Designing a nanobody against a Pseudomonas DUF3757 protein

The surface this nanobody covered was mostly a run of strands, with some adjoining loops, on a DUF3757 domain-containing protein from the Pseudomonas fluorescens group. It mixed acidic and basic side chains with tyrosines, leucines and a methionine. Every structure and every effect on binding described here was computed, not measured.

Target sequence: MITANTAKAFPGVSILKFYSLTAIGLLALMSNSYAAQWTCPPVENLQKNAGDGSSYSAMAVGGNWEGEGSTAEASLVEKLKFERAAIKTGKDSETKETIYYVSCDYGGTDMNDYLRMSRRFTALPKAVGTHWQENLCSASSVEDCGFEP

Starting nanobody: QVQLVETGGGLVQAGGSLRLSCAASGRTFRLPAMAWFRQAPGTEREFVALITRGGRTVYADSVKGRFVISRDNDKNMAYLQMNSLKSEDTAIYYCGADPFPDVRLGREPDWYNYWGQGTQVTVSS

Backbone model:
């Protein structure tokens, strides 16, 4: 960017500025090859839905996560910790169609405090990184359980 | 990782009894929600029974009154006592485990992150 914006003012250097634009294109390709890695929502993004139920949501890249947890108060959600992610194949109970999804487990020090978030995908996500074993990832940080949709 | 091993399967006459055991081992796997599923050839895996961490039980209608699920927290074991066995009870029985108890969603096989290899139960007439 910095050197590319001067191409018009430098006739001979303009050719070099065109080559600088080519280098910027390579950086864009490198950025594209590192497509956004997806993770489970971090704990601070979890929100208890209004109403009587124990449903939860979280905004994330590419759409929303939905989940259910114990009847813990909303203030107790902040004390949950991410524990594991799972990449799963299942069937929709109504349509019987194959579904692909990721589930994310959060627990507290009390054995009764738990939350599972999930999100459907159109294809089976691919595990990324070394913490996965057979589509199950146990780690304390969501970044250690990355995946590609 | 959590490991599950089923034992106690075998051949039994109709009207007889068997007791299945599921041993859970692994890191902090104390007091999981545990379930039994079964699968006959050419069918999908079918819910049989579950027991939550707190000891609450749920049964499929087809086994109510004949099967009893229980657990031994000190040994990390779950058990399925199967009485008054019928030929339609013939299947491979699988133990599933999950740290998150849910009496509604726990009837679905994809709720469970951990599975054993299964044990064959055959009920002859």
């Amino acid at each position: 960017m910095i050197t590319a914006n001067t191409a018009k003012a430098f006739p001979g250097v303009s050719i070099l500025k065109f080559y600088s634009l080519t280098a910027i294109g390579l950086l864009a390709l490198m950025s594209n090859s590192y497509a956004a890695q997806w993770t489970c929502p971090p704990v601070e993004n979890l929100q208890k839905n209004a109403g009587d139920g124990s449903s939860y949501s979280a905004m994330a890249v590419g759409g929303n996560w939905e989940g259910e947890g114990s009847t813990a108060e909303a203030s107790l959600v902040e004390k949950l910790k991410f524990e594991r992610a799972a990449i799963k194949t299942g069937k929709d109970s109504e349509t019987k169609e194959t579904i692909y999804y990721v589930s994310c487990d959060y627990g507290g020090t009390d054995m009764n405090d738990y939350l599972r978030m999930s999100r459907r995908f159109t294809a089976l996500p691919k595990a990324v990184g070394t913490h996965w074993q057979e589509n199950l990832c146990s780690a304390s940080s969501v970044e250690d359980c990355g995946f590609e949709p | 990782q959590v490991q599950l091993v089923e034992t106690g399967g075998g051949l039994v006459q109709a009207g007889g009894s068997l007791r299945l055991s599921c041993a859970a081992s692994g890191r902090t796997f104390r007091l999981p929600a545990m379930a039994w599923f079964r699968q006959a050839p050419g069918t999908e895996r079918e819910f049989v029974a579950l027991i939550t961490r707190g000891g609450r039980t749920v049964y499929a209608d087809s086994v109510k009154g004949r099967f009893v699920i229980s657990r031994d927290n000190d040994k990390n074991m779950a058990y399925l006592q199967m009485n008054s066995l019928k030929s339609e009870d013939t299947a491979i029985y699988y133990c599933g485990a999950d740290p998150f108890p849910d009496v509604r969603l726990g009837r679905e096989p994809d709720w469970y992150n951990y599975w054993g290899q299964g044990t064959q139960v055959t009920v002859s007439s």

Numbering runs sequentially along each chain, not by an antibody scheme. CDR3 made most of the starting contacts. Each design was built from and compared with the best so far, called the reference.

The first design combined A33T, F100G, D102S and G106L. In CDR3, Phe100 had rested against target Asp105, Tyr106, Tyr114 and Leu115, and Asp102 had sat near target Glu68. Binder Ala33 and Gly106 had no consistent partners. Against the reference, the set was predicted to make a much poorer binder. No reliable pose emerged. Losing the phenyl ring was a plausible cause, but the four mutations could not be separated.

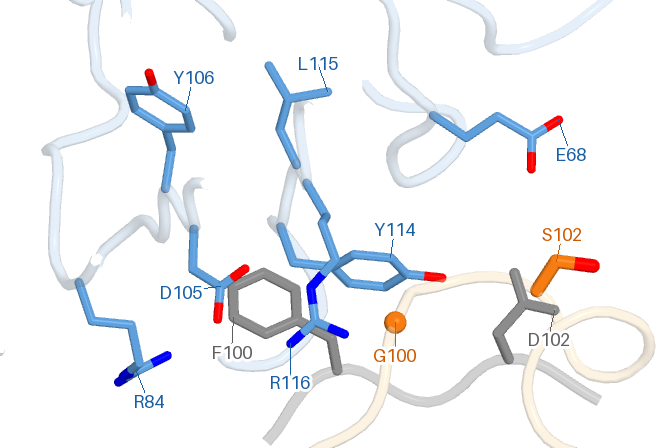
F100G and D102S overlaid on the earlier pose near target Glu68, Asp105 and Tyr114, with old side chains gray, new ones orange and target residues blue. Each close-up shows one of several predicted models, with close polar atoms joined by dashes; the text goes by what most predictions agree on, which may be fewer bonds.

Next, P32N replaced a CDR1 proline that had no lasting target contact. The prediction flagged a possible large loss of affinity. The binder could not be placed with confidence, and direct contacts did not explain why. Proline restricts the backbone, which may have mattered in this particular sequence.

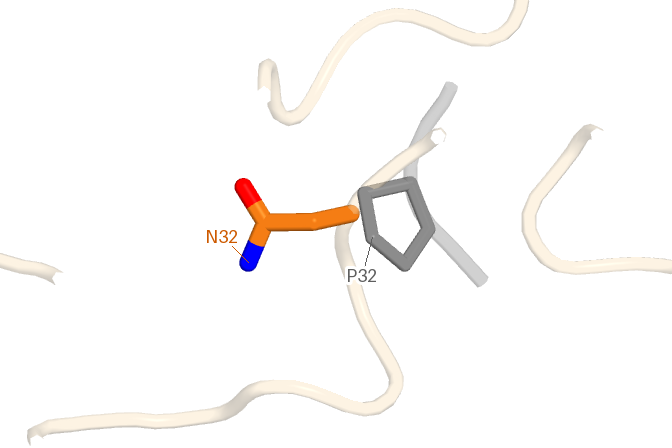
P32N, with no target residue close enough to draw.

P101Y changed a CDR3 proline that lay against target Tyr114 and shared a backbone hydrogen bond with it. Relative to the reference, it was computed to be detrimental to binding. The pose became uncertain, perhaps because the loop, with these neighbors, relied on the proline's shape.

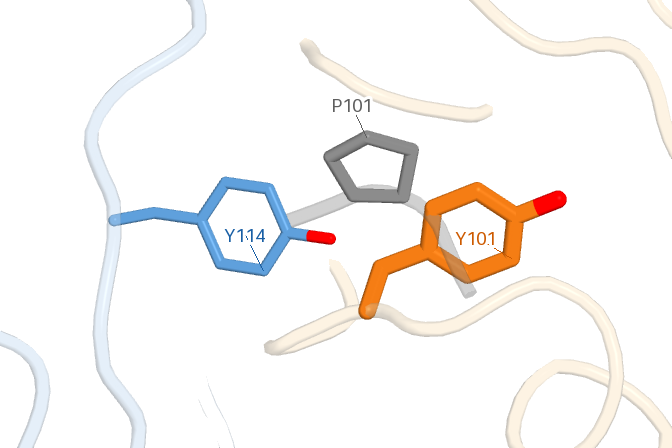
P101Y overlaid on the earlier pose beside target Tyr114.

D98G removed the CDR3 carboxylate that formed a salt bridge with target Arg116. This was expected to weaken the complex greatly. The model gave no dependable placement. The lost charge pair was the simplest explanation, although glycine may also have loosened the loop.

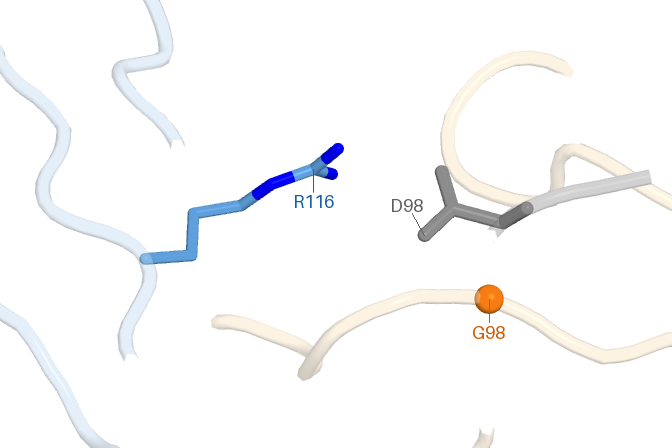
D98G beside target Arg116.

D102S, on its own, replaced the CDR3 aspartate next to target Glu68. It was predicted to give a better binder and became the reference. Ser102 only grazed target Tyr114, while binder Phe100 lost its contact with target Leu115 and binder Asp110 lost a backbone hydrogen bond to target Tyr101. The gain therefore probably came from relieving repulsion between two acids.

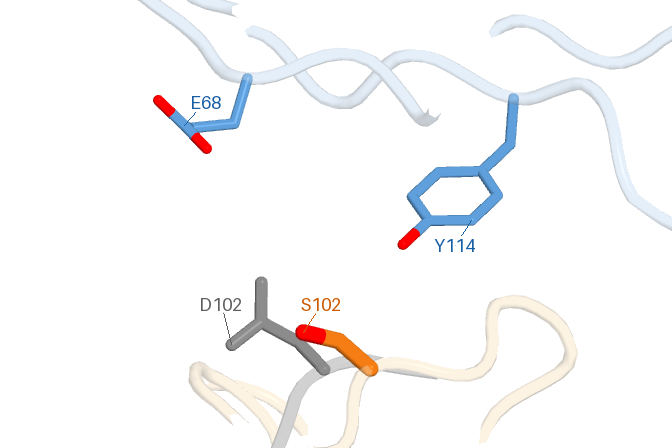
D102S with target Glu68 and Tyr114.

R53K, D98R, F100L and S102F came together. Arg53 in CDR2 had hydrogen bonded to target Met111 and Asn112. In CDR3, Asp98 had paired with target Arg116, Phe100 had covered target Asp105, Tyr114 and Arg116, and Ser102 had brushed that tyrosine. A large affinity loss was predicted, and no trustworthy pose resulted. Putting an arginine opposite target Arg116 looked unfavorable, though any of the four could have contributed.

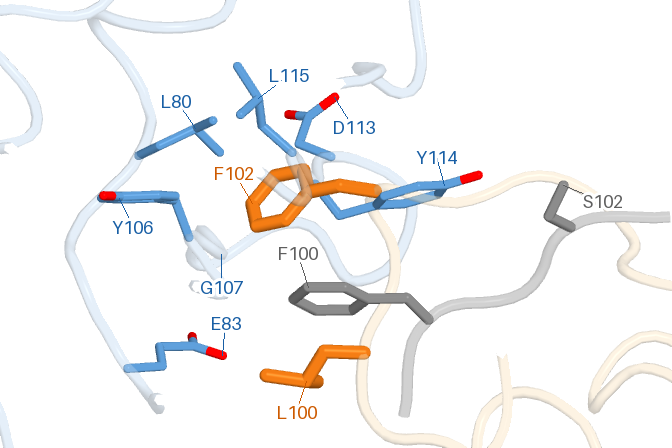
F100L and S102F overlaid on the earlier pose near target Tyr106, Tyr114 and Leu115.

E108K reversed the charge of a CDR3 residue with no regular target partner. The calculation suggested it would harm binding relative to the reference. Lys108 just reached target Ser93, and binder Asp110 regained its backbone hydrogen bond to target Tyr101. Neither change accounted for the decline.

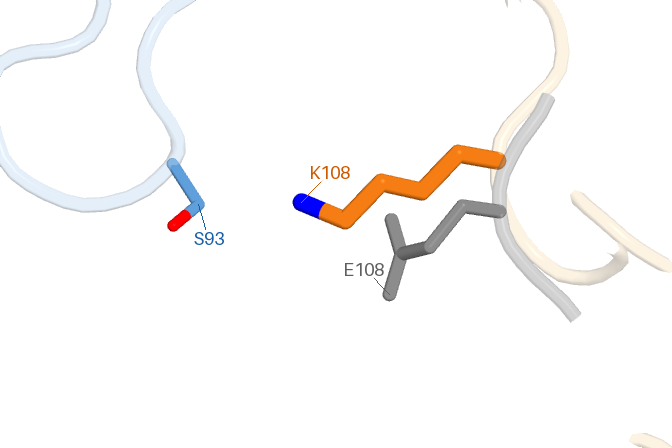
E108K near target Ser93.

Another design spanned all three CDRs with L31W, R53Y, L105R and W111E. Binder Leu31 and Arg53 had leaned on target Met111, with Arg53 also hydrogen bonding to that loop. Binder Leu105 had skimmed target Glu68, and Trp111 had lain against target Arg116, sharing a backbone hydrogen bond. The complex was expected to be about as strong as before, so the reference stayed.

The pose shifted. Binder Glu111 kept the backbone bond, added a salt bridge to target Arg116, and hydrogen bonded to target Lys88 and Tyr101. Binder Tyr53 rested on target Met111, Trp31 hardly reached it, and Arg105 found no steady partner. Meanwhile, binder Pro101 lost its hold on target Tyr114. Gains and losses may have cancelled.

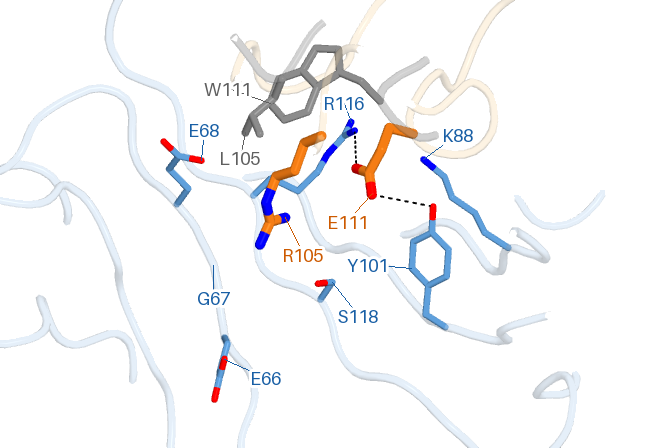
W111E and L105R near target Glu68, Lys88, Tyr101 and Arg116.

Y112N replaced a CDR3 tyrosine with no persistent target contact. Against the reference, it was predicted to leave a far poorer binder. There was no convincing pose, and lost contacts offered no explanation. The ring may have supported CDR3 from within the nanobody.

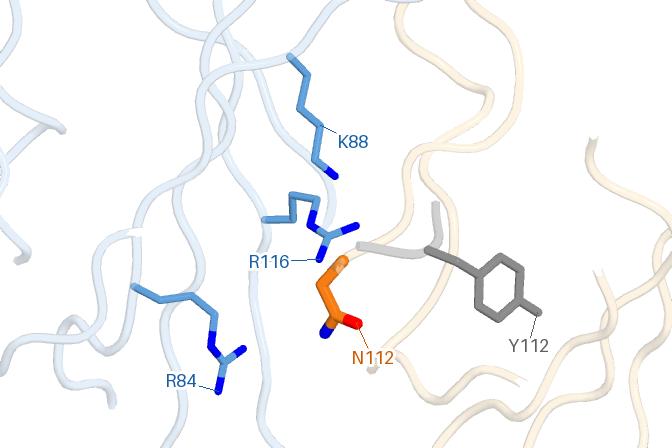
Y112N with target Arg84, Lys88 and Arg116.

P32N was then made in the reference carrying D102S, where the CDR1 proline still lacked a stable target contact. The computed result pointed to a large drop in affinity. Placement was again unreliable, suggesting that Ser102 had not made the proline dispensable.

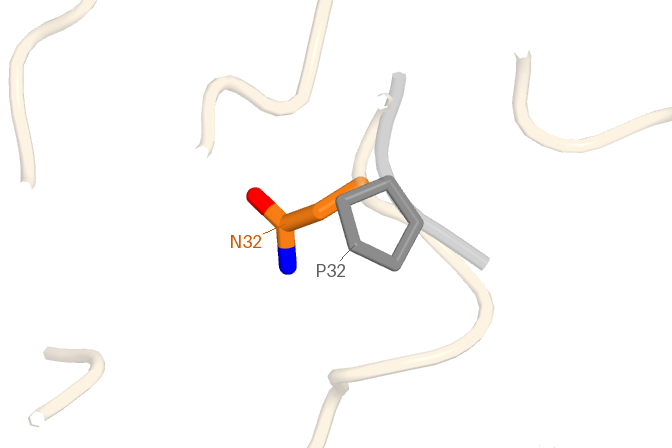
P32N, with no target residue within drawing range.

The next design carried F29D in CDR1 and P99E, P101Y and L105R in CDR3. Binder Phe29 had no steady partner, Pro99 had rested on target Arg84, Pro101 had held target Tyr114, and Leu105 had grazed target Glu68. The set was predicted to benefit binding, and all four mutations entered the reference.

Binder Glu99 kept the packing against target Arg84 and added a salt bridge, despite lying near target Asp105. Binder Tyr101 retained the backbone hydrogen bond to target Tyr114, Arg105 hydrogen bonded to target Tyr101, and Asp29 lightly touched target Met111. Hydrogen bonds also appeared from binder Ser102 to target Glu68 and from binder Asp110 to target Tyr101. The new charge pair was an attractive explanation, but no design isolated it. P101Y, unfavorable alone, was at least tolerated in this company.

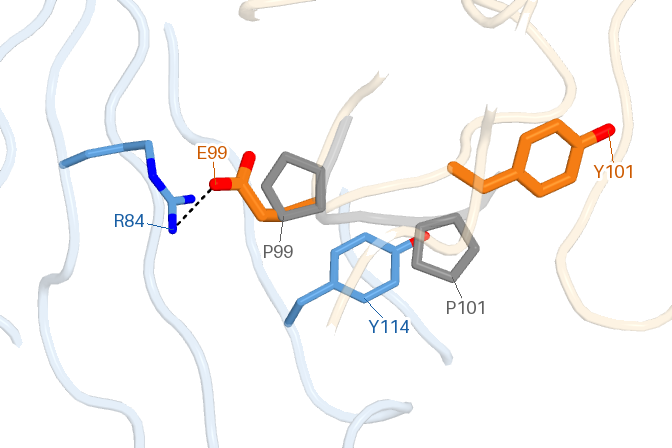
P99E and P101Y with target Arg84 and Tyr114.

N113Q added one methylene to a CDR3 side chain that hydrogen bonded to target Lys88 and sat against target Leu136. It was expected to weaken the complex substantially. Gln113 contacted target Ala86, Lys88 and Leu136, and its hydrogen bond moved to target Arg116. Those contacts did not explain so large a drop, though the shorter amide may have been better placed for the lysine.

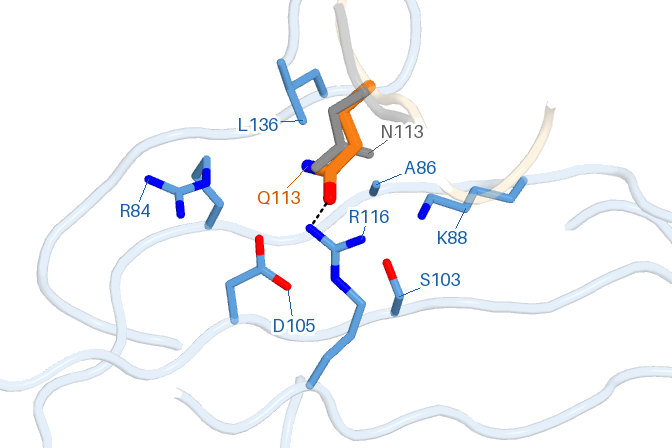
N113Q among target Ala86, Lys88, Arg116 and Leu136.

Y112G removed the side chain of a CDR3 tyrosine that now made glancing contact with target Lys88. The prediction was a much poorer binder than the reference, with no secure pose. Both asparagine and glycine had fared badly here, consistent with a structural role for the ring.

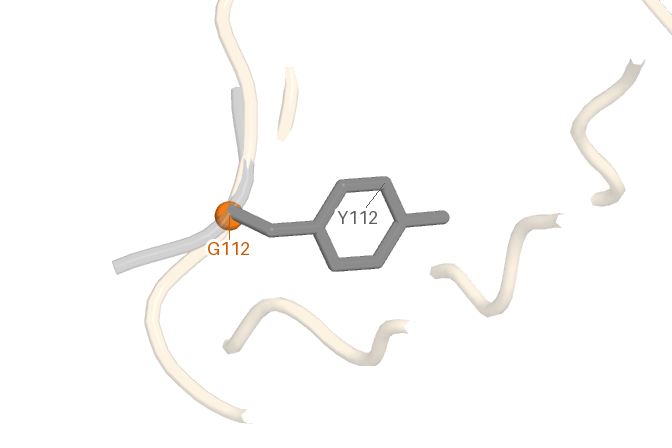
Y112G, with no target residue near enough to show.

P32N was also made in the reference that now carried five mutations, with the CDR1 proline still making no sustained target contact. The prediction flagged a possible affinity gain, and the mutation was carried forward. Binder Asn32 settled against target Met111, Gln1 hydrogen bonded to the backbone of target Leu136, and Phe100 reached target Gly107. Packing against target Gly90 and Lys91 was lost, as was the backbone bond from binder Tyr101 to target Tyr114. The four intervening mutations had presumably altered the loops enough to accommodate asparagine.

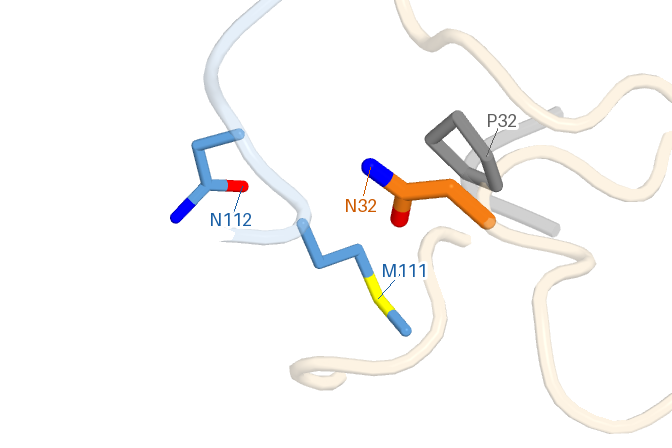
P32N beside target Met111 and Asn112.

D29N, R53K, D98E and R104T were combined. Binder Asp29 had brushed target Met111 and Arg53 had rested on it, while Asp98 and Arg104 in CDR3 had formed salt bridges with target Arg116 and Glu68, respectively. Relative to the reference, the set was modelled as detrimental to binding. Thr104 lost the salt bridge, Asn29 had no steady contact, and Lys53 stayed on the methionine. Glu98 paired with target Arg84 and Arg116 but approached target Asp105, while binder Glu99 neared target Glu83 and Asn32 left target Met111. The missing charge pair and crowded acids may both have contributed.

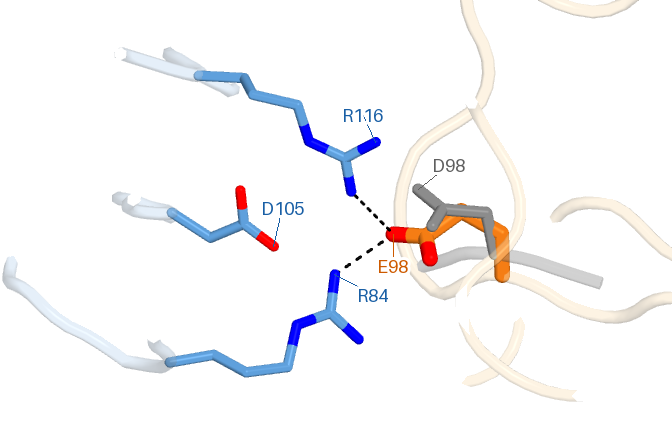
D98E with target Arg84, Asp105 and Arg116.

F100R replaced the CDR3 ring lying on target Asp105, Gly107 and Tyr114. It was expected to weaken the complex. Arg100 kept the tyrosine contact, formed a salt bridge with target Glu83 and hydrogen bonded to the backbone of target Tyr106, but it also sat near target Arg84. Elsewhere, binder Arg53 lost target Met111 and Trp111 lost target Tyr114, although Asp110 gained contacts. Repulsion and lost packing probably outweighed the new interactions.

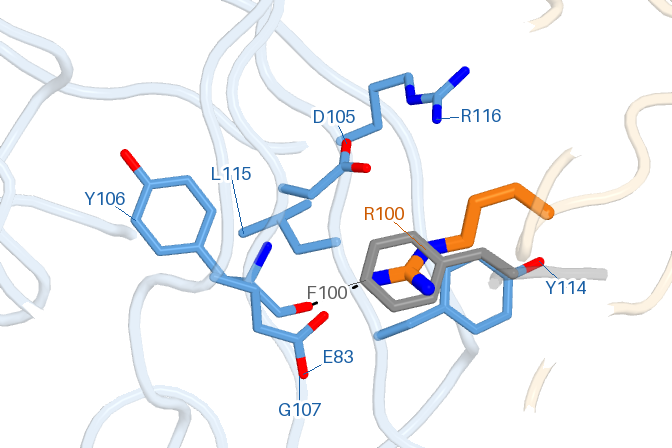
F100R among target Glu83, Asp105, Tyr106 and Tyr114.

The best design overall carried F29D, P32N, P99E, P101Y, D102S and L105R. It was predicted to bind far better than the starting nanobody, and its interface was modelled with confidence.

Final nanobody: QVQLVETGGGLVQAGGSLRLSCAASGRTDRLNAMAWFRQAPGTEREFVALITRGGRTVYADSVKGRFVISRDNDKNMAYLQMNSLKSEDTAIYYCGADEFYSVRRGREPDWYNYWGQGTQVTVSS

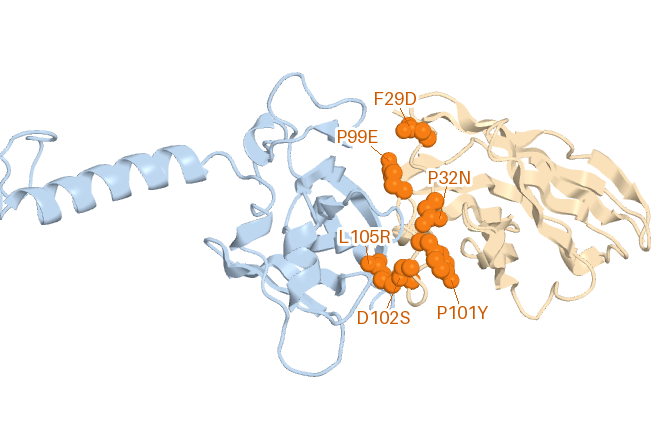
The whole final complex, with the target pale blue, the binder pale orange and side chains that differ from the start as orange spheres.

Taken together, the predictions favored a CDR3 that matched the target's charges, with binder Asp98 facing target Arg116, Glu99 facing target Arg84, and Arg104 and a neutral Ser102 on the side of target Glu68. They also favored phenylalanine at binder position 100 against target Tyr114, the short amide of Asn113 at target Lys88, and tyrosine at binder position 112, probably as loop support. Binder Asp110 and Trp111 supplied backbone hydrogen bonds. Outside CDR3, Arg30 paired with target Glu83, and Asn32 and Arg53 covered target Met111.

The predictions argued against an acid beside target Glu68, arginine at binder position 100, lysine at 108, a longer amide at 113, and stripping the side chains at 98 or 112. They favored Asn32 only once the other CDR1 and CDR3 mutations were present, so it should not be carried into another design on its own.